The starting design was an antibody Fv that had no well-defined position on its target, an oxidoreductase from Streptomyces.

Starting design: VH: EVQLVESGGGLVQPGGSLRLSCAASGFTINKYKINWVRQAPGKGLEWVGEIFGKLAGGTTHYAESVKGRFTISRDDSKNSLYLQMNSLKTEDTAVYYCARLNYVYDEVNKEWITDAPWGQGTTVTVSS VL: DIVMTQTPLSLSVTPGQPASISCKSSQSLLDDDGDSYLNWVLQKPGQSPQRLIYEASNRYSGVPDRFSGSGSGTDFTLKISRVEAEDVGVYYCMQNLGRTTFGQGTKLEIK

Target: MIGQSEETAMTYRAYRRCPNCGDTMQDFRELEGDAEKAAAEEALRPVLEGHPFVAKDYHRCARPGCRRIQRKDHWRTGATLPEEY

Folding the sequences together gives this model.
């Protein structure tokens, strides 16, 4: 269900398998801000295989301390953000 | 070759303490979630606890039967884990395994990184 | 916790004949990509557990093709097409959707 009403912003949530969290199911959130998106593009470069980075096609594990980012439609395609993120 | 080796088991009296070790070779232990699993004599496998890899914040979780008595820690410089067992009870008697149970896909190399083979285990006997 | 229930708990098989072991989970093990978080391991007498099947149906490297896993969601089956003497031991299903839990084990014997 997409939560919708008079809100000024939509909250994205998905419950997906996270390899970094031992293959357990975790909540995932949208990538946030230009810095995180730039870090994601760099981390994902080896798996982009020359295709453009489209930030909205990816999401990040919301578990505290986890830095996993992966495709929304293919959990196995992903990378890990640098420690500062 | 990928390997996990348990050590530190022995005979201990109820109420005593013991520290088990788990040494990894062939892979970097802090990159993976590692479990402690035990097997009492003649019984099945029982999950004891886990420590998540550094990429997932390094947190620990425990089975209710051991919570507050057992502590999992990691020493990255020795590529090892430890299970500190305090206030031991006779029902803690078991063979203890450390295990990497997750099968992880490496998107960079387009291949599965298999979970590690189970080690031989180390035997803990809690008896008067 | 997700409860894993195996049947039968004990199985005697004539060499060369098939064997089938059922594992049922208290919750669906499907993720939203259609993969099932179900593994099978074998513990031979006097040995530590060894890996057989991951994600319900995929054999680990070195596992003979007479072993096959099937099922999805809550109902899973491990089959051995032609049982051999080296297959004797206790078979466990286990899951990784949440906290790792194991079935009770199925002891396979040769009769």
């Amino acid at each position: 269900m997409i939560g919708q009403s008079e809100e000024t912003a939509m909250t994205y949530r998905a419950y997906r398998r996270c390899p970094n969290c031992g293959d357990t199911m975790q909540d995932f959130r949208e990538l946030e801000g230009d810095a995180e998106k730039a870090a994601a593009e760099e981390a994902l470069r080896p798996v982009l295989e020359g295709h453009p980075f489209v930030a909205k096609d990816y999401h990040r594990c919301a578990r505290p301390g986890c830095r996993r980012i992966q495709r929304k439609d293919h959990w196995r395609t992903g990378a890990t953000l640098p420690e500062e993120y | 070759e990928v390997q996990l080796v348990e050590s530190g088991g022995g005979l201990v009296q109820p109420g005593g303490s013991l520290r088990l070790s788990c040494a990894a070779s062939g892979f970097t232990i802090n990159k993976y979630k590692i479990n402690w699993v035990r097997q009492a004599p003649g019984k099945g496998l029982e999950w004891v606890g886990e420590i998540f890899g550094k990429l997932a914040g390094g947190t620990t979780h425990y089975a209710e039967s051991v919570k507050g008595r057992f502590t999992i820690s990691r020493d990255d410089s020795k590529n090892s884990l430890y299970l500190q067992m305090n206030s031991l009870k006779t029902e803690d008697t078991a063979v203890y395994y450390c295990a990497r149970l997750n099968y992880v896909y490496d998107e960079v190399n387009k291949e599965w990184i298999t979970d590690a083979p189970w080690g031989q285990g180390t035997t803990v006997t809690v008896s008067s | 916790d997700i409860v894993m229930t195996q049947t039968p708990l004990s199985l005697s098989v004539t060499p060369g004949q098939p064997a089938s072991i059922s594992c049922k989970s208290s919750q669906s093990l499907l993720d939203d990509d259609g993969d099932s978080y179900l593994n099978w391991v074998l513990q031979k007498p006097g040995q530590s557990p060894q890996r057989l099947i991951y994600e319900a149906s995929n054999r680990y490297s070195g596992v003979p093709d007479r072993f096959s896993g099937s099922g999805s969601g809550t109902d899973f089956t491990l089959k051995i097409s032609r049982v051999e003497a080296e297959d004797v031991g206790v078979y466990y299903c286990m899951q990784n959707l949440g906290r790792t839990t194991f079935g009770q084990g199925t002891k396979l014997e040769i009769k």

Every structure and every effect on binding described here was computed, not measured. Residues are numbered sequentially along each chain, not by an antibody scheme. Each mutant was built on the baseline, the best design up to that point.

## Mutant 1: heavy-chain Phe52

The heavy-chain p.Phe52Val change was predicted to decrease affinity for the target. It traded an aromatic ring in CDR-H2 for a small branched side chain, but neither version docked reliably enough for contacts to explain the loss.

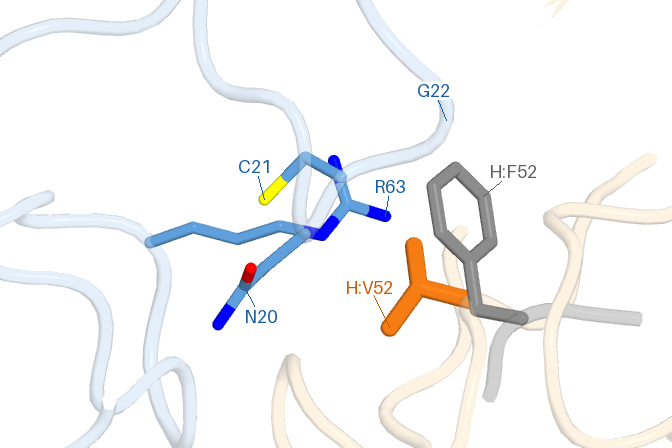
Heavy-chain p.Phe52Val, with the old side chain gray, the new one orange, and target Asn20, Cys21, Gly22 and Arg63 blue. Here and below, any dashes link polar atoms that lie close in one sampled model; the text goes by what most predictions agree on, which may be fewer bonds.

## Mutant 2: light-chain Asp32

In silico, light-chain p.Asp32Trp lowered predicted affinity. A bulky indole replaced a small acid in CDR-L1. With the pose still uncertain, either the added size or the lost charge could have mattered.

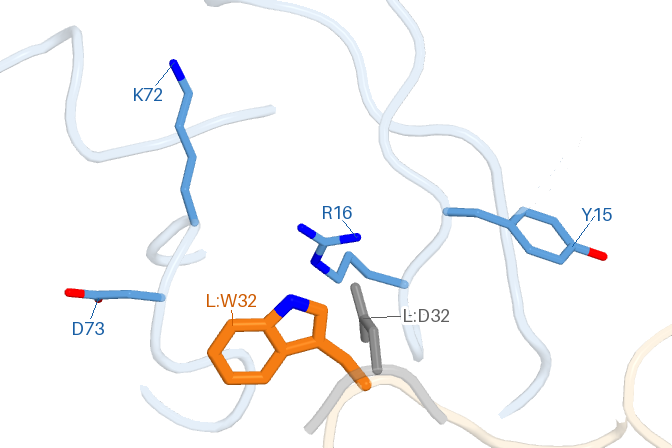
Light-chain p.Asp32Trp with target Tyr15, Arg16, Lys72 and Asp73.

## Mutant 3: heavy-chain Phe52

The binder with heavy-chain p.Phe52Glu was expected to bind less avidly than the baseline. No contacts could be assigned, but the losses with both valine and glutamate suggested that the large nonpolar ring was useful.

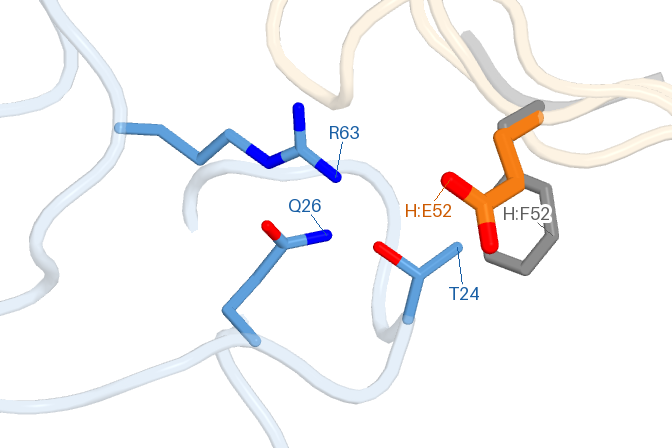
Heavy-chain p.Phe52Glu with target Thr24, Gln26 and Arg63, the old binder superimposed on the new pose.

## Mutant 4: heavy-chain Glu107

The heavy-chain p.Glu107Arg change decreased modelled affinity. It reversed a charge in CDR-H3, though without a settled pose the cost could not be traced to any target residue.

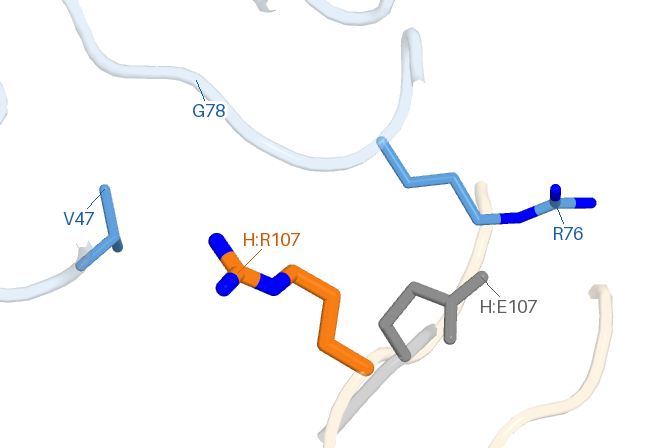
Heavy-chain p.Glu107Arg with target Val47, Arg76 and Gly78, the old binder superimposed on the new pose.

## Mutant 5: heavy-chain Lys54, light-chain Asn96

In silico, heavy-chain p.Lys54Arg/light-chain p.Asn96Tyr lowered predicted affinity. The first mutation kept a positive charge in CDR-H2, and the second put an aromatic ring into CDR-L3. Docking remained unresolved, and the starting design stayed the baseline.

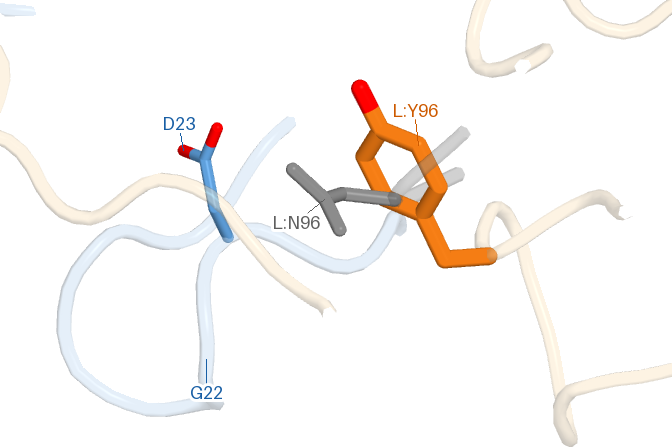
Light-chain p.Asn96Tyr with target Gly22 and Asp23.

## Mutant 6: light-chain Glu55 and Leu97

The binder with light-chain p.Glu55Thr/p.Leu97Ile was predicted to bind more avidly than the baseline, and both mutations were carried forward. The Fv now adopted a definite pose. In CDR-L3, Ile97 formed a backbone-to-backbone hydrogen bond with target Met25, a strand residue, and rested against it in a natural hydrophobic pairing. Thr55, in CDR-L2, made no consistent target contact, although the paired change left the credit uncertain.

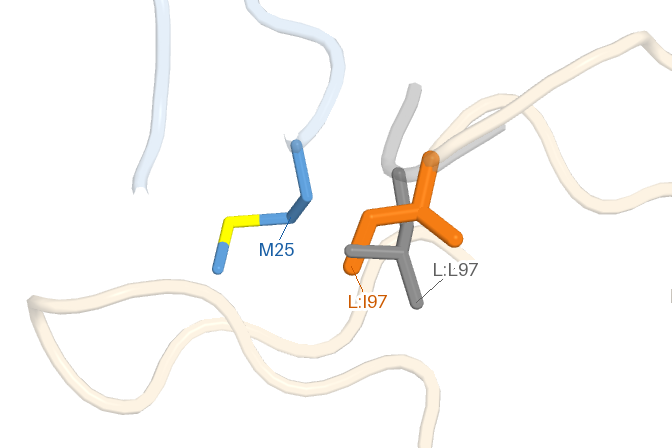
Light-chain p.Leu97Ile with target Met25.

## Mutant 7: heavy-chain Trp112

The heavy-chain p.Trp112Tyr change increased computed affinity and joined the baseline. This CDR-H3 tryptophan had lain against target Arg17, whereas tyrosine hydrogen-bonded to it. A hydroxyl able to accept a bond from arginine plausibly accounted for the gain in this setting.

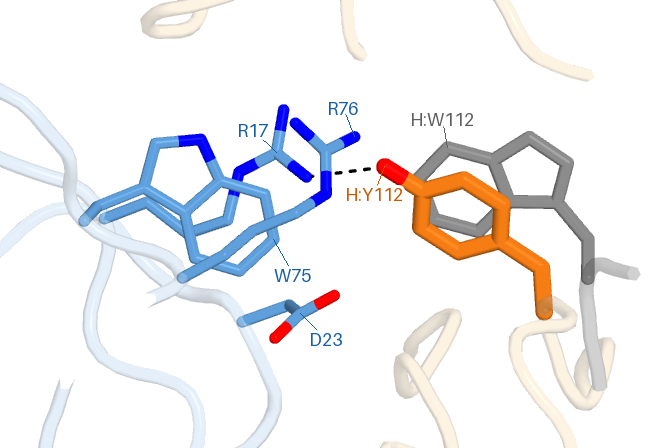
Heavy-chain p.Trp112Tyr with target Arg17, Asp23, Trp75 and Arg76.

## Mutant 8: heavy-chain Glu107, light-chain Ile97

In silico, heavy-chain p.Glu107Gln/light-chain p.Ile97Arg lowered predicted affinity. Glu107 had only grazed target Arg68 and Arg76; glutamine leaned on Arg76 and bonded to its backbone. Arg97 kept the contacts with target Met25 and reached Tyr15.

Light-chain Tyr37 gained contacts with target Asp23 and Met25, while heavy-chain Ala56 lost its hold on target Asn20 and Arg63. Removing an acid and adding a base may have suited this arginine-rich surface poorly.

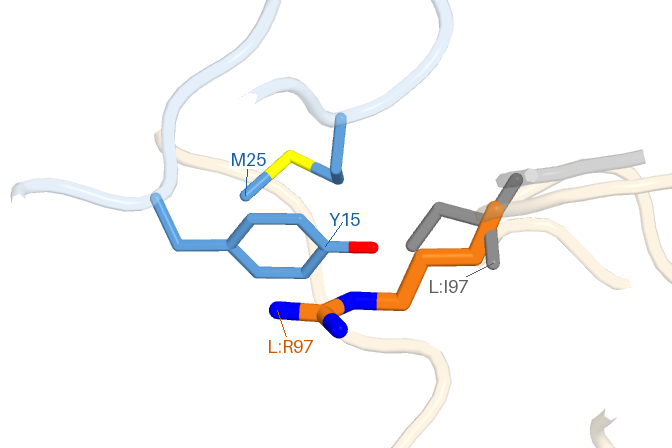
Light-chain p.Ile97Arg with target Tyr15 and Met25.

## Mutant 9: heavy-chain Tyr103

The binder with heavy-chain p.Tyr103Arg was expected to bind more avidly than the baseline, and replaced it. Both residues at this CDR-H3 position merely brushed target Gly22 and Asp23, so direct contacts did not explain the gain. The benefit may have been indirect, since light-chain Tyr37 acquired a hydrogen bond to the backbone of target Asp23.

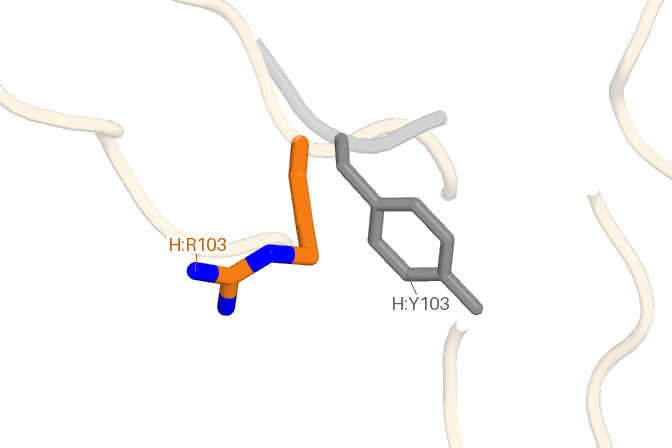
Heavy-chain p.Tyr103Arg, with no target residue near enough to be drawn.

## Mutant 10: heavy-chain Lys54, light-chain Asp31

The heavy-chain p.Lys54Asp/light-chain p.Asp31Glu change sharply decreased predicted affinity, and the pose became uncertain. Lys54 had scarcely met target Arg67, but Asp31, in CDR-L1, had formed a salt bridge with target Arg17 and contacted Met25. Glutamate's extra methylene may have misplaced that charge, though the heavy-chain charge reversal could also have been responsible.

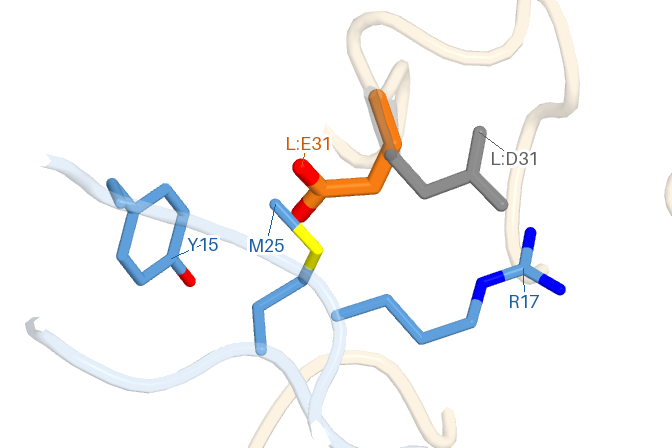
Light-chain p.Asp31Glu with target Tyr15, Arg17 and Met25, the mutant superimposed on the earlier pose.

## Mutant 11: heavy-chain Phe52, light-chain Asp35

In silico, heavy-chain p.Phe52Tyr/light-chain p.Asp35Arg greatly lowered expected affinity and left no reliable docking. Phe52 had nestled against target Cys21 and Arg63, where an added hydroxyl may not have fitted. Asp35, in CDR-L1, had sat at the edge of target Arg17, which another arginine could have repelled. Neither effect was tested alone.

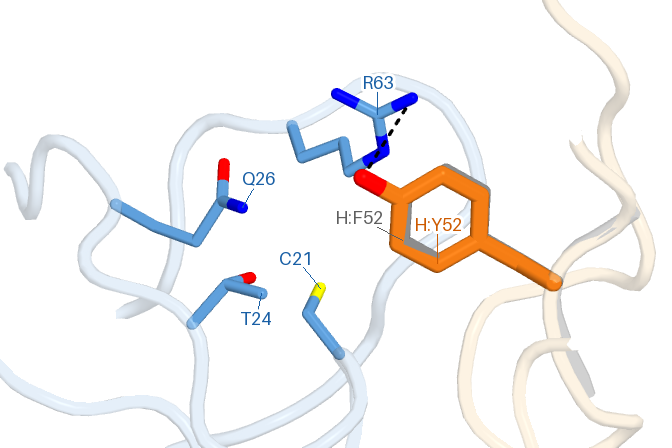
Heavy-chain p.Phe52Tyr with target Cys21, Thr24, Gln26 and Arg63.

## Mutant 12: heavy-chain Phe52, light-chain Tyr37

The binder with heavy-chain p.Phe52Pro/light-chain p.Tyr37Val was predicted to bind far less avidly than the baseline, and lost its defined pose. Proline removed the ring that had met target Cys21 and Arg63. In CDR-L1, valine lacked the hydroxyl through which Tyr37 had bonded to target Arg17 and the Asp23 backbone. Either loss could have unseated the Fv.

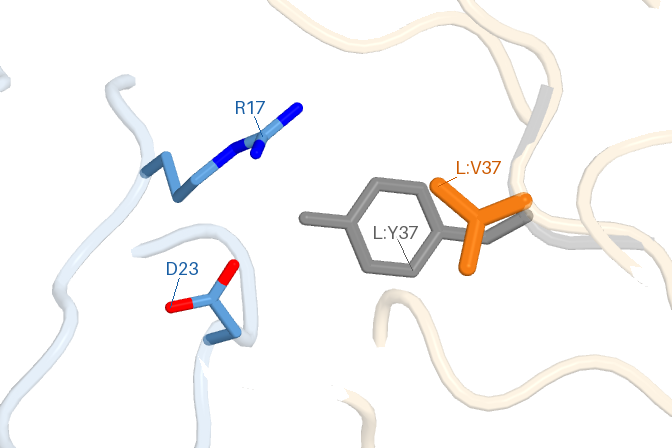
Light-chain p.Tyr37Val with target Arg17 and Asp23, the mutant superimposed on the earlier pose.

## Mutant 13: heavy-chain Asn102

The heavy-chain p.Asn102Thr change decreased modelled affinity. Asn102, in CDR-H3, had fitted against target Gly22 and hydrogen-bonded to its backbone, whereas threonine hardly reached it. Glycine leaves a loop's backbone accessible, and the longer amide side chain probably made better use of that opening.

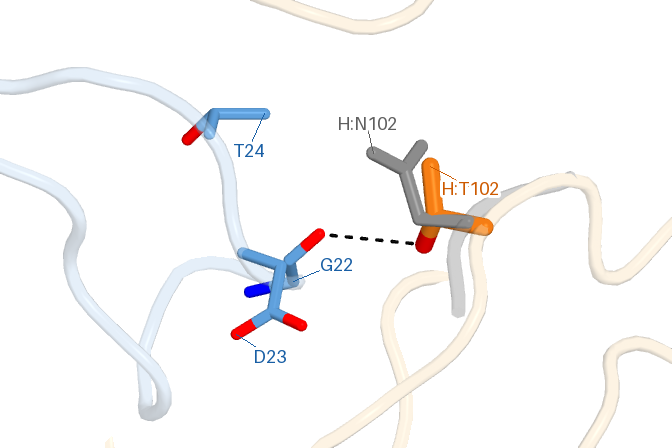
Heavy-chain p.Asn102Thr with target Gly22, Asp23 and Thr24.

## Mutant 14: heavy-chain Tyr112, light-chain Thr55

In silico, heavy-chain p.Tyr112Trp/light-chain p.Thr55Glu raised predicted affinity, returning two starting residues to the baseline. Tyrosine's hydrogen bond to target Arg17 disappeared, and tryptophan this time found an aromatic partner in target Trp75. Light-chain position 55 still had no lasting target contact. Light-chain Tyr37 gained contact with target Met25, while light-chain Asp33 lost a salt bridge to target Arg17.

Because tyrosine had earlier outranked tryptophan, either the preference depended on the surrounding sequence or Glu55 helped indirectly.

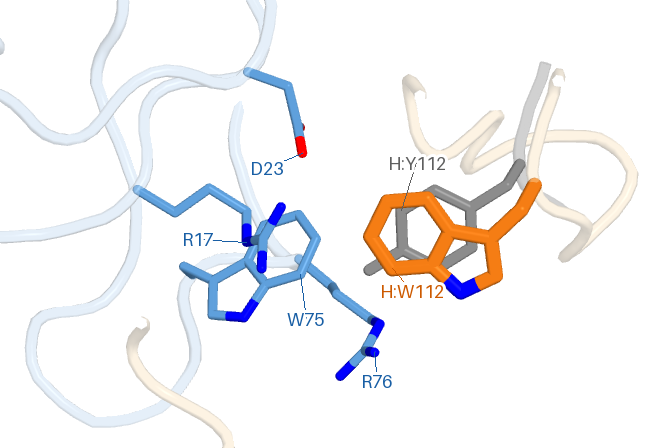
Heavy-chain p.Tyr112Trp with target Arg17, Asp23, Trp75 and Arg76.

## Mutant 15: heavy-chain Glu107, light-chain Ile97

The binder with heavy-chain p.Glu107Gln/light-chain p.Ile97Leu was expected to bind less avidly than the baseline. Glu107 by now formed a salt bridge with target Arg68, which glutamine exchanged for hydrogen bonds to Arg68 and the Arg76 backbone. Leu97 held on to target Met25 and added Tyr15, and the heavy-chain Tyr105 backbone gained a bond to target Asp23. The lost charge pair may have outweighed these additions, although leucine's part was not isolated.

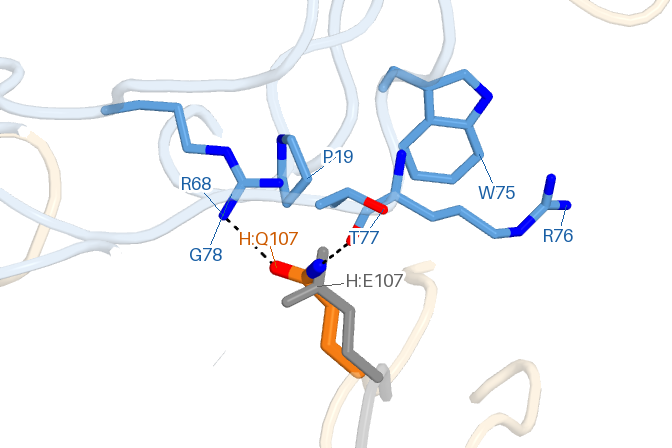
Heavy-chain p.Glu107Gln with target residues including Arg68, Trp75 and Arg76.

## Mutant 16: heavy-chain Ala56 and Tyr105

The heavy-chain p.Ala56Tyr/p.Tyr105Trp change decreased computed affinity. In CDR-H2, Ala56 had tucked against target Cys21 and Cys66. Tyrosine lay against target Asn20 instead, keeping a backbone bond to Arg63 and adding one to Cys66. Neighbouring heavy-chain Leu55 and Gly57 gained backbone bonds, but Leu55 lost its packing against target Asn20.

In CDR-H3, Trp105 met target Trp75 and Arg76 just as tyrosine had, so bulk at position 56 was the likelier, though unproven, cause.

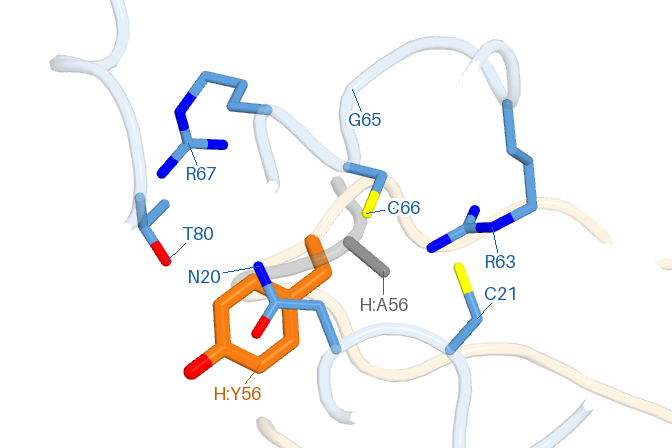
Heavy-chain p.Ala56Tyr with target residues including Asn20, Cys21, Arg63 and Cys66.

## Mutant 17: heavy-chain Tyr105, light-chain Ile97

In silico, heavy-chain p.Tyr105Asn/light-chain p.Ile97Val steeply lowered predicted affinity. Asparagine made no stable contact where the tyrosine ring had covered target Trp75 and Arg76. Val97 preserved both interactions with target Met25, although light-chain Tyr37 lost contact with that methionine. The missing ring seemed the main cost, but the smaller valine may have contributed.

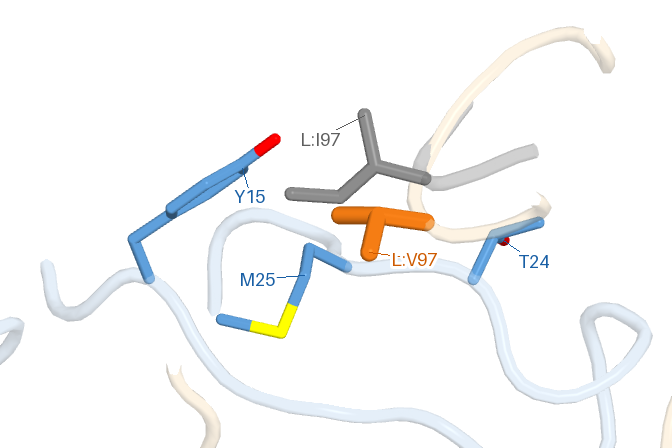
Light-chain p.Ile97Val with target Tyr15, Thr24 and Met25.

## The best design and what the predictions favored

Mutant 14 was the overall best, with a confidently modelled interface and far better predicted binding than the start. Its net changes were just heavy-chain p.Tyr103Arg/light-chain p.Leu97Ile.

Final design: VH: EVQLVESGGGLVQPGGSLRLSCAASGFTINKYKINWVRQAPGKGLEWVGEIFGKLAGGTTHYAESVKGRFTISRDDSKNSLYLQMNSLKTEDTAVYYCARLNRVYDEVNKEWITDAPWGQGTTVTVSS VL: DIVMTQTPLSLSVTPGQPASISCKSSQSLLDDDGDSYLNWVLQKPGQSPQRLIYEASNRYSGVPDRFSGSGSGTDFTLKISRVEAEDVGVYYCMQNIGRTTFGQGTKLEIK

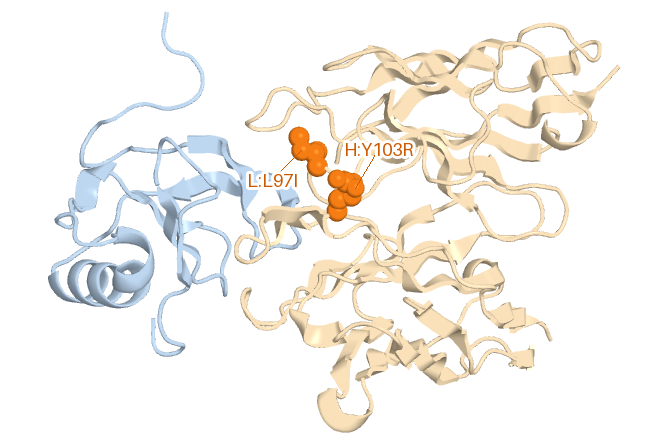
The whole final complex, with the target pale blue, the binder pale orange, and side chains that differ from the start as orange spheres.

The predictions favored acids facing the target's arginines: light-chain Asp31 with Arg17, light-chain Asp33 with Arg76, and heavy-chain Glu107 with Arg68. They also favored aromatic rings, with heavy-chain Phe52 against target Cys21 and Arg63, and heavy-chain Tyr105 and Trp112 against target Trp75. Light-chain Ile97 supplied a hydrophobic partner for target Met25, and the small heavy-chain Ala56 fitted beside target Cys21 and Cys66.

Polar side chains secured the target's backbone, heavy-chain Asn102 at Gly22, light-chain Tyr37 at Asp23 and light-chain Asp32 at Arg17. Arginine was preferred to tyrosine at heavy-chain 103, despite little direct contact.

The changes to avoid, by these predictions, were replacing heavy-chain Phe52, shortening heavy-chain Asn102, and giving up the acids at heavy-chain 107 or light-chain 32. Paired mutations also argued, less conclusively, against enlarging heavy-chain Ala56 or removing the rings of heavy-chain Tyr105 and light-chain Tyr37.